Side-chain swaps in a nanobody directed at a PepSY domain-containing protein

The target was a PepSY domain-containing protein from Cyanophyceae.

Target sequence: MSNPSSPTSATSAPEVGTPVDRLSDFVGARAGQAENAIQERGYRFVKADNSSGDAVYSYWQEIDTQYCVVIRTAEGRYDSIIYNGAAGNCQP

Starting nanobody, numbered sequentially rather than by an antibody scheme: QVQLQESGGGLVQAGGSLRLSCAASGNIEGLKVLGWYRQAPGKEREFVAAISEDGRTSYADSVKGRFTISRDNAKNTVYLQMNSLKPEDTAVYYCASGVTEYWGQGTQVTVSS

Structure prediction before any mutation:
Amino acid sequence: MSNPSSPTSATSAPEVGTPVDRLSDFVGARAGQAENAIQERGYRFVKADNSSGDAVYSYWQEIDTQYCVVIRTAEGRYDSIIYNGAAGNCQP
Amino acid sequence: QVQLQESGGGLVQAGGSLRLSCAASGNIEGLKVLGWYRQAPGKEREFVAAISEDGRTSYADSVKGRFTISRDNAKNTVYLQMNSLKPEDTAVYYCASGVTEYWGQGTQVTVSS
């Protein structure tokens, strides 16, 4: 049978708000030219929005886990890169 | 250095259409997402639409079905086709990149009733 649970099913999704370790070096960095690097690390753009003022939120899907990542950009810098839940939270 | 140049704004009657363009130039190789935001007088800037280099799109709920974003990668240009325009769409429209470090100067869209 080729459908046994994989070992990855034993690890639950990170709690919402947990920092994304694989992107931690971008926190505080200028947003500008970093998008190619984020994609090369296995993240795919899903959507953007803004909830207030001068902050913009972009949502990226972690390809190997399907987890949703949200990046807050303020004043041209990434100031938060955290998990936003499972795949369903990255709906377009 | 990145430059974003918007064009295509203007005055149009409700129900009409406009097409906005944004040409990106300079050091743009790291930029994968381009988009449009808008700001009406007395309101905060809001997201309108975005498109990734590989063609994935995202739209604000208020414009879905009426606006279409597209891009021409050979020209490094993004377009916003705005159909069925309403007075509520009146705003300065800004092109943005590097989600969102770089902004254009804006182009005014005015929709009269």

All structures and binding outcomes described here were computed, and none was measured.

Trial 1 made the swap V33→L in CDR1 of the starting nanobody, the first template. Predicted affinity fell sharply. The valine had rested against target E35, F45 and W60, with its backbone hydrogen-bonded to E35, whereas the leucine variant could not be placed reliably. Leucine branches one carbon farther from the backbone, a shape that may fit poorly against these two aromatic rings. V33 was retained.

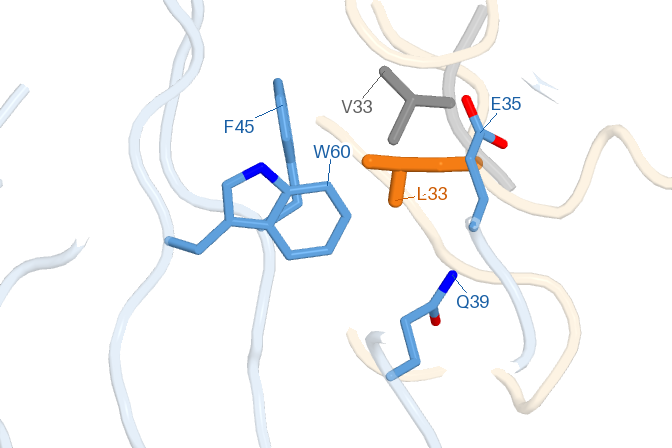
Binder V33→L beside target E35, Q39, F45 and W60, with the old side chain in gray, the new one in orange and target residues in blue. Only one of the repeated predictions is pictured each time, with dashes for its possible hydrogen bonds; only those that persist from model to model count as bonds in the text.

Trial 2 introduced E101→K in CDR3 and was strongly disfavored by the calculation. The glutamate had formed a salt bridge with target R30, hydrogen-bonded to the backbone of target G32 and touched target G76. No dependable complex emerged with lysine, probably because it set a positive charge against the arginine. The template was unchanged.

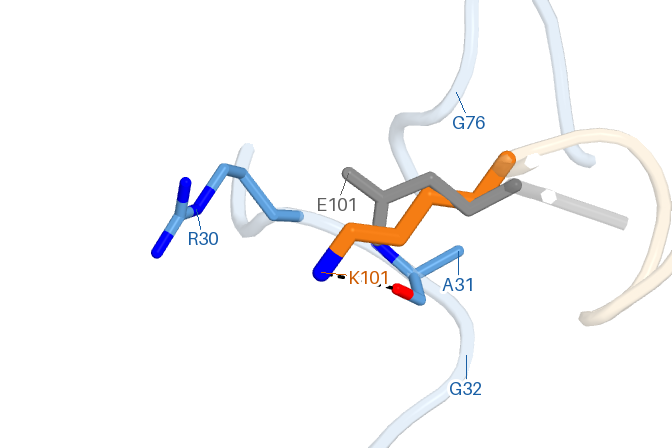
Binder E101→K with target R30, A31, G32 and G76.

Trial 3 combined K32→F, E53→R and V99→M, one in each CDR, and predicted binding improved. Binder F32 kept the lysine's packing against target E35, N36 and Q39 and also reached W60, a suitable partner for an aromatic ring. The lysine's hydrogen bond to target N36 was lost, but binder R53 supplied one from a position that had made no steady contact. Binder M99 gave up a backbone bond to target E35 while extending its packing from target S58 to T73. Elsewhere, binder Y102 gained a hydrogen bond to target R30. No single swap could be credited, and all three entered the template.

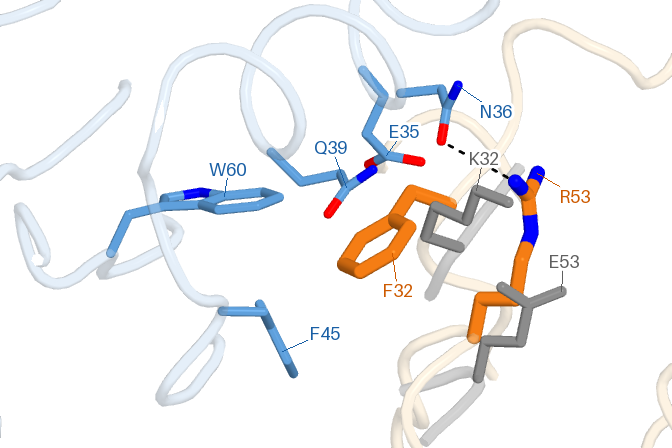
Binder K32→F and E53→R with target E35, N36, Q39, F45 and W60.

In trial 4, L31→I, S52→T and Y102→E came out far behind in the prediction. In the template, binder L31 and Y102 lay against target G32, Y102 bonded to target R30, and binder S52 touched target F45. The variant had no reliable bound arrangement and was dropped. Branching near the backbone at 31 or 52 may have crowded these contacts, or the tyrosine ring may have been missed.

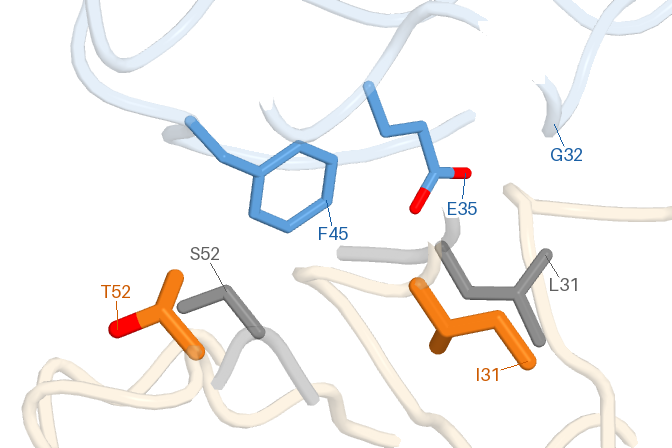
Binder L31→I and S52→T near target G32, E35 and F45.

Trial 5 altered CDR2 with S52→D, R53→K and T57→M, and predicted binding was greatly reduced. Binder S52 had met target F45, binder R53 had bonded to target N36, and binder T57 had only grazed target V46. The new contacts could not be assigned with confidence. A carboxylate beside a phenyl ring was one plausible cost, and lysine's shorter reach another. None of the swaps was kept.

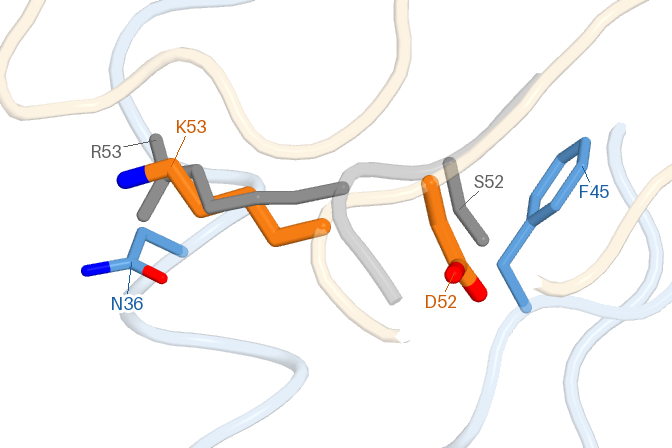
Binder S52→D and R53→K with target N36 and F45.

With G30→L and S58→K in trial 6, predicted affinity fell steeply. Binder G30 had made backbone-to-backbone hydrogen bonds with target E35 and N36. Binder S58 had sat against target F45 and K47 and bonded to the backbone of A48. The variant's position on the target was uncertain, but a long, positive side chain beside target K47 could have been repelled, and replacing glycine could have strained CDR1. The template stood.

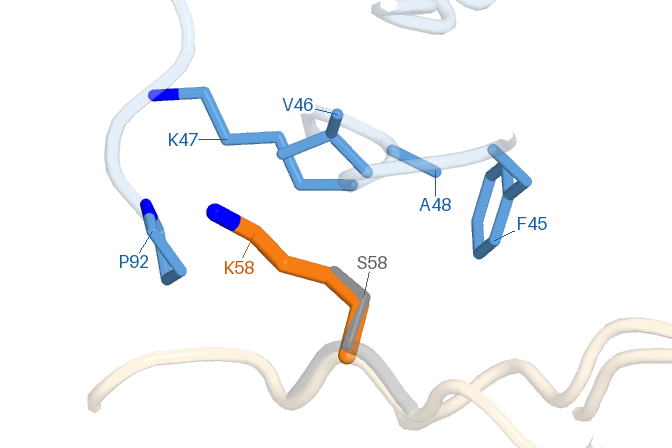
Binder S58→K, with the variant laid onto the earlier design's pose, near target F45, V46, K47 and A48.

Trial 7 carried R53→Y, R56→Y and M99→L, and was disfavored by the calculation. Binder Y53 lost the bond to target N36. Binder L99 only brushed its neighbors, where the longer methionine had packed against target S58 and T73. Binder Y56 preserved contact with target R44 and F45 and removed a positive charge near R44, but any benefit was apparently outweighed. The swaps were discarded.

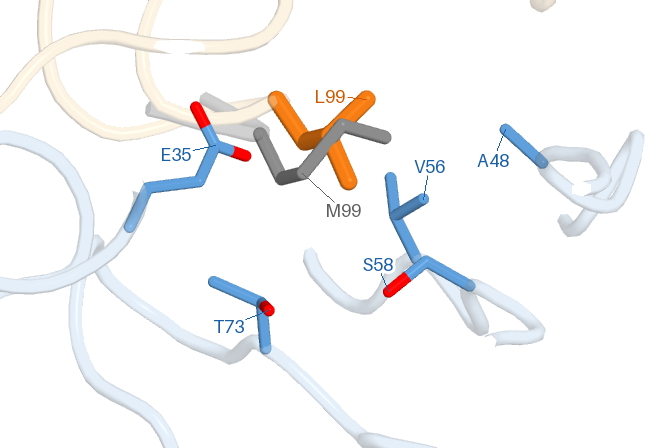
Binder M99→L among target E35, A48, V56, S58 and T73.

Trial 8, T57→E, left predicted binding essentially unchanged. Both side chains made only glancing contact with target V46, so the added charge probably had little to act on. The template kept T57.

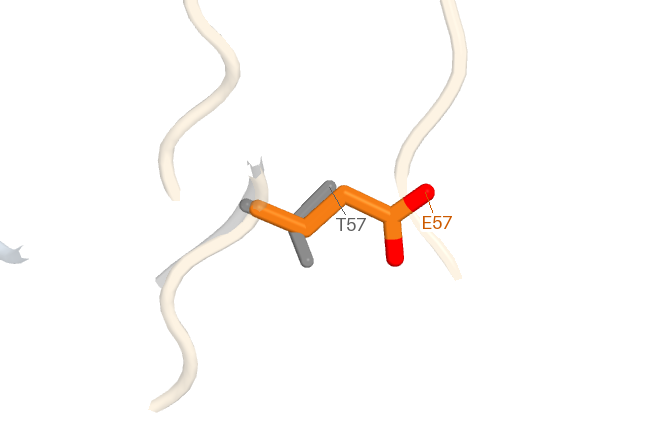
Binder T57→E, with no target residue close enough to be drawn.

Trial 9 tested E101→D, and predicted affinity rose. The aspartate preserved the salt bridge to target R30, the bond to the target G32 backbone and the contact with target G76. It added packing against target A31 and G32, and binder Y102 now lay against R30 as well. The shorter acid seemed to let CDR3 settle closer while keeping the charge pairing that lysine could not offer. D101 joined the template.

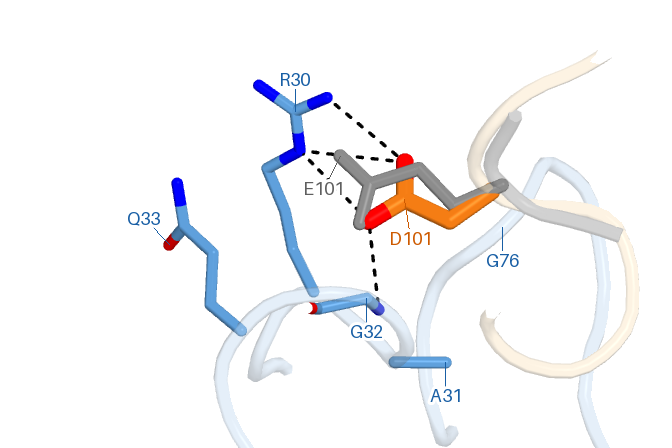
Binder E101→D with target R30, A31, G32, Q33 and G76.

Trial 10 brought together F32→Y, D101→S and Y102→F, which the calculation strongly disfavored. Binder Y32 kept the phenylalanine's contacts and added target F45. Binder S101, however, lost the salt bridge and nearly all other contact, and binder F102 lacked the hydroxyl that had bonded to target R30. Removing both polar links to that arginine was the likeliest cause, although the swaps were not tested separately. The template was retained.

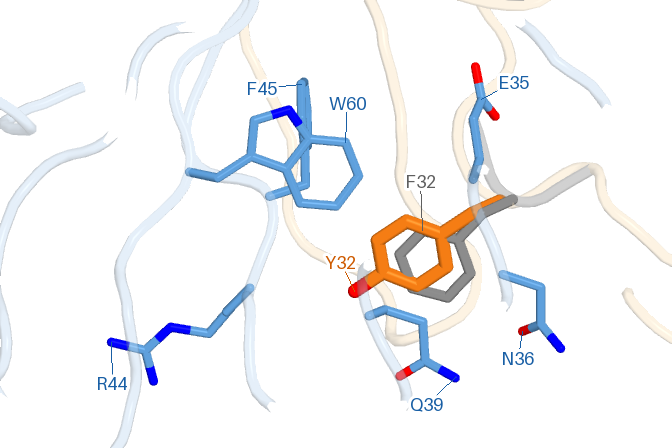
Binder F32→Y with target E35, N36, Q39, R44, F45 and W60.

In trial 11, S52→G and R53→A greatly reduced predicted binding. Glycine scarcely reached target F45, and alanine could not replace the arginine's hydrogen bond to target N36. Binder R56 and S58 also lost their packing against F45, suggesting that trimming the two side chains loosened much of CDR2. Neither swap was adopted.

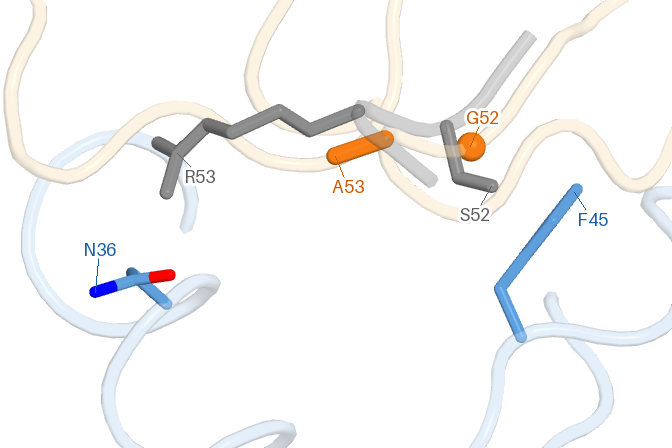
Binder S52→G and R53→A beside target N36 and F45.

Trial 12 made the single swap G30→Y and came out far behind in the prediction. The tyrosine packed against target Q33 and kept the backbone bond to target N36, but the one to target E35 disappeared. In this template, the new ring contact apparently did not repay the disturbance to the CDR1 backbone, and the variant was set aside.

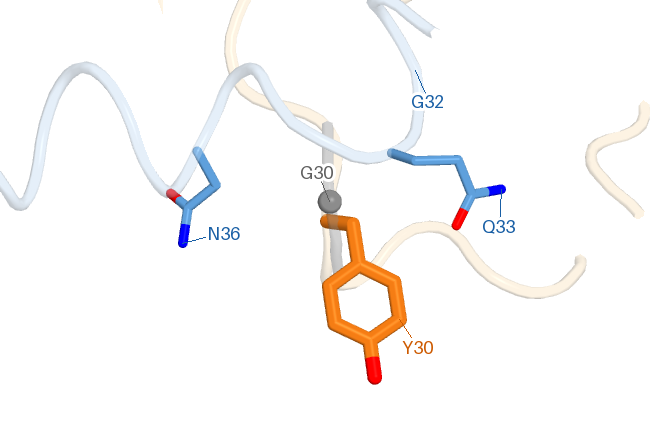
Binder G30→Y with target G32, Q33 and N36.

Trial 13 paired R53→S with G98→S, and predicted affinity dropped markedly. Binder R53 had bonded to target N36, while binder G98 had lightly touched target A31, G32, E35 and T73. No trustworthy complex was obtained. Serine may have been too short at 53, too large at 98, or both. The template stayed as it was.

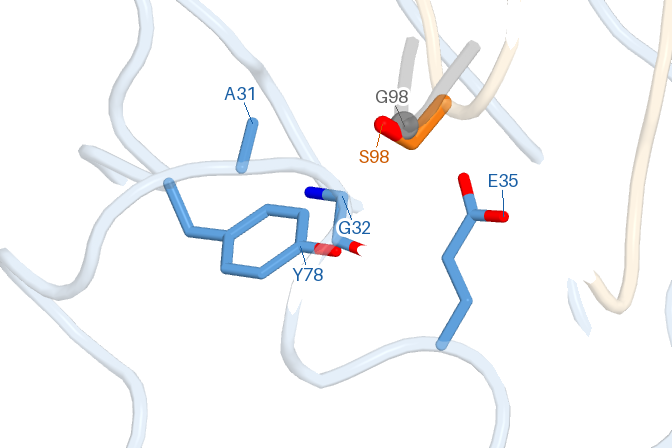
Binder G98→S near target A31, G32, E35 and Y78.

After R56→N in trial 14, predicted binding was about the same. The arginine had packed against target R44 and F45 despite sharing the charge of R44. Asparagine removed that repulsion and bonded to the F45 backbone, but gave up the R44 contact. These effects may have cancelled, and R56 remained in the template.

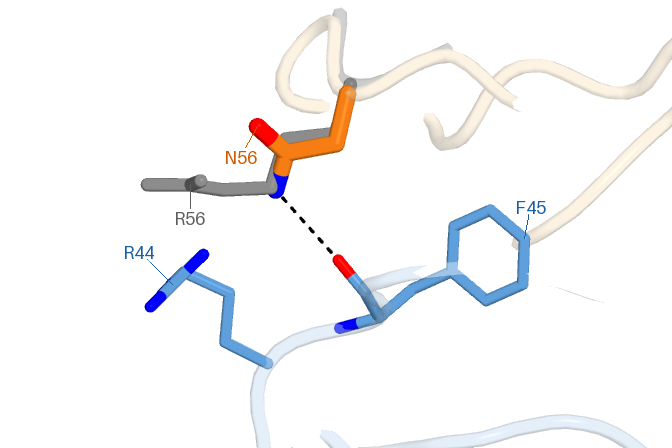
Binder R56→N beside target R44 and F45.

Trial 15 combined V33→I, M99→F and T100→G, and came out roughly level in the prediction. Binder I33 reproduced the valine's contacts. Binder F99 spread beyond target S58 and T73 onto E35, F45, A48 and V56, while binder position 100 stayed marginal. Meanwhile, binder G30 and F32 lost backbone bonds to target N36 and E35, respectively, and binder L31 left target G32. Broader CDR3 packing may thus have been offset in CDR1. The template did not change.

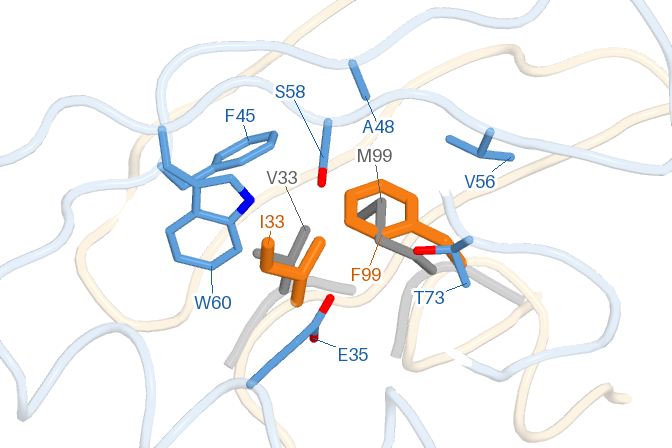
Binder M99→F and V33→I with target E35, F45, A48, V56, S58, W60 and T73.

Trial 16, with E29→G and F32→L, was heavily disfavored by the calculation. Binder L32 touched the same target residues as phenylalanine, E35, Q39 and W60, and binder E29 had only skimmed target N36, so the direct contacts explained little. Nearby, binder G30 lost its bond to N36 and binder L31 its contact with target G32. A more flexible loop or a smaller side chain against W60 may have been responsible. Both swaps were dropped.

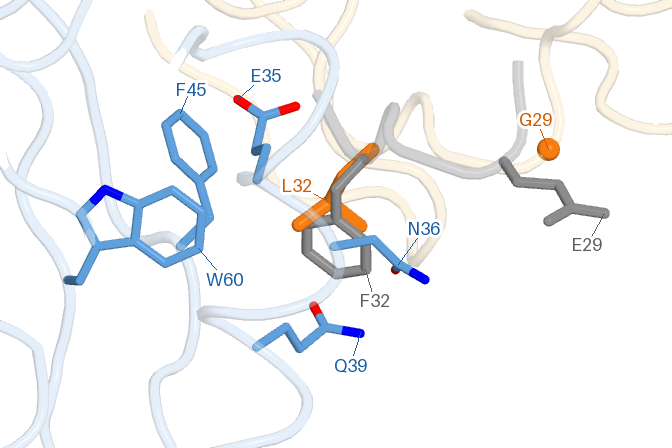
Binder F32→L and E29→G with target E35, N36, Q39, F45 and W60.

Trial 17 joined G30→Y with V33→I, and predicted binding improved. Binder Y30 lay against target G32 and Q33 in place of the glycine's backbone bonds, and binder Y102 gained a hydrogen bond to Q33. Binder I33 held the valine's contacts with target E35, F45 and W60, although binder F32 lost its backbone bond to E35, and L31 and D101 each lost some packing. Because Y30 alone had fared badly in the same template, isoleucine made the difference in this pairing. Its unchanged contacts did not show why, but an extra carbon with valine-like branching may have seated the loop in a way that suited the ring. Both swaps entered the template.

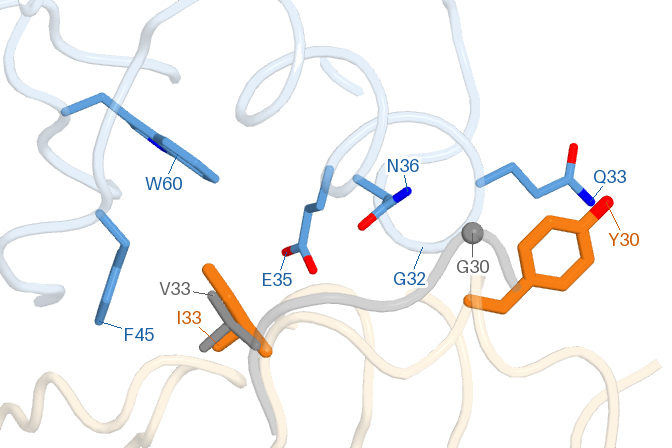
Binder V33→I and G30→Y with target G32, Q33, E35, N36, F45 and W60.

Trial 18 applied Y30→S, F32→H and T100→V, and predicted affinity fell by a wide margin. Binder S30 formed hydrogen bonds to the target backbone at G32 and N36, but binder Y102 lost its bond to target Q33. Binder H32 kept the same neighbors with a more polar ring. Binder V100 still touched target V56 but lost both bonds that threonine made to the target G76 backbone in this template, one of which required the hydroxyl. Any of these changes could have contributed, and none was kept.

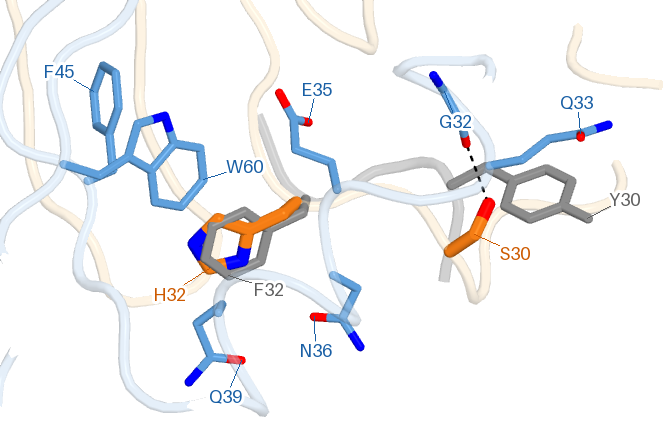
Binder F32→H and Y30→S with target G32, Q33, E35, N36, Q39, F45 and W60.

The best design overall was that of trial 17, carrying G30→Y, K32→F, V33→I, E53→R, V99→M and E101→D. It came out far ahead of the starting nanobody in the prediction, with a confidently modelled interface.

Final sequence: QVQLQESGGGLVQAGGSLRLSCAASGNIEYLFILGWYRQAPGKEREFVAAISRDGRTSYADSVKGRFTISRDNAKNTVYLQMNSLKPEDTAVYYCASGMTDYWGQGTQVTVSS

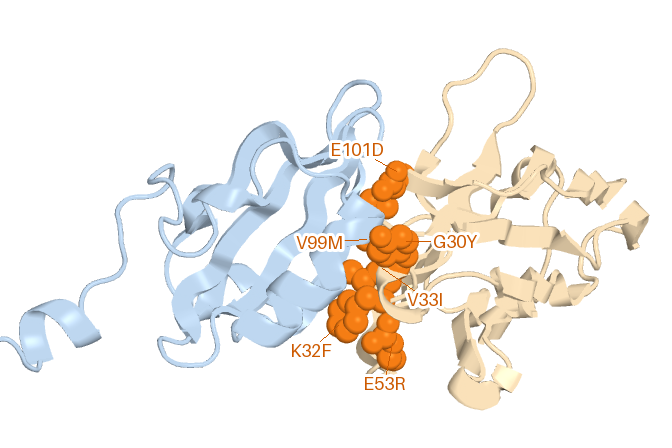
The whole final complex, with the target in pale blue, the binder in pale orange and side chains that differ from the start as orange spheres.

Taken together, the predictions favored a binder that engaged both target R30 and the aromatic patch formed by target F45 and W60. The clearest preference was for an acid at binder position 101 opposite R30, with aspartate ahead of glutamate. In the best design, the hydroxyls of binder T100 and Y102 flanked it with hydrogen bonds, and the long, nonpolar M99 covered target V56, S58 and T73. In CDR1, the calculation favored phenylalanine at 32 and valine or isoleucine at 33 against target E35 and W60. At binder position 30 it favored tyrosine only alongside I33, and otherwise glycine. In CDR2, the leading designs had small serines at 52 and 58 against target F45 and an arginine at 53 reaching target N36. Binder framework residues Y37 and F47 also contacted the target but were never varied, while positions 56 and 57 tolerated asparagine and glutamate, respectively.

The predictions argued most directly against lysine at binder position 101, leucine at 33, and Y30 paired with V33. Variants that removed both polar links to target R30, or replaced binder F32, S52, R53, S58 or G98, were also disfavored, although those swaps always came in groups and their individual costs remained uncertain.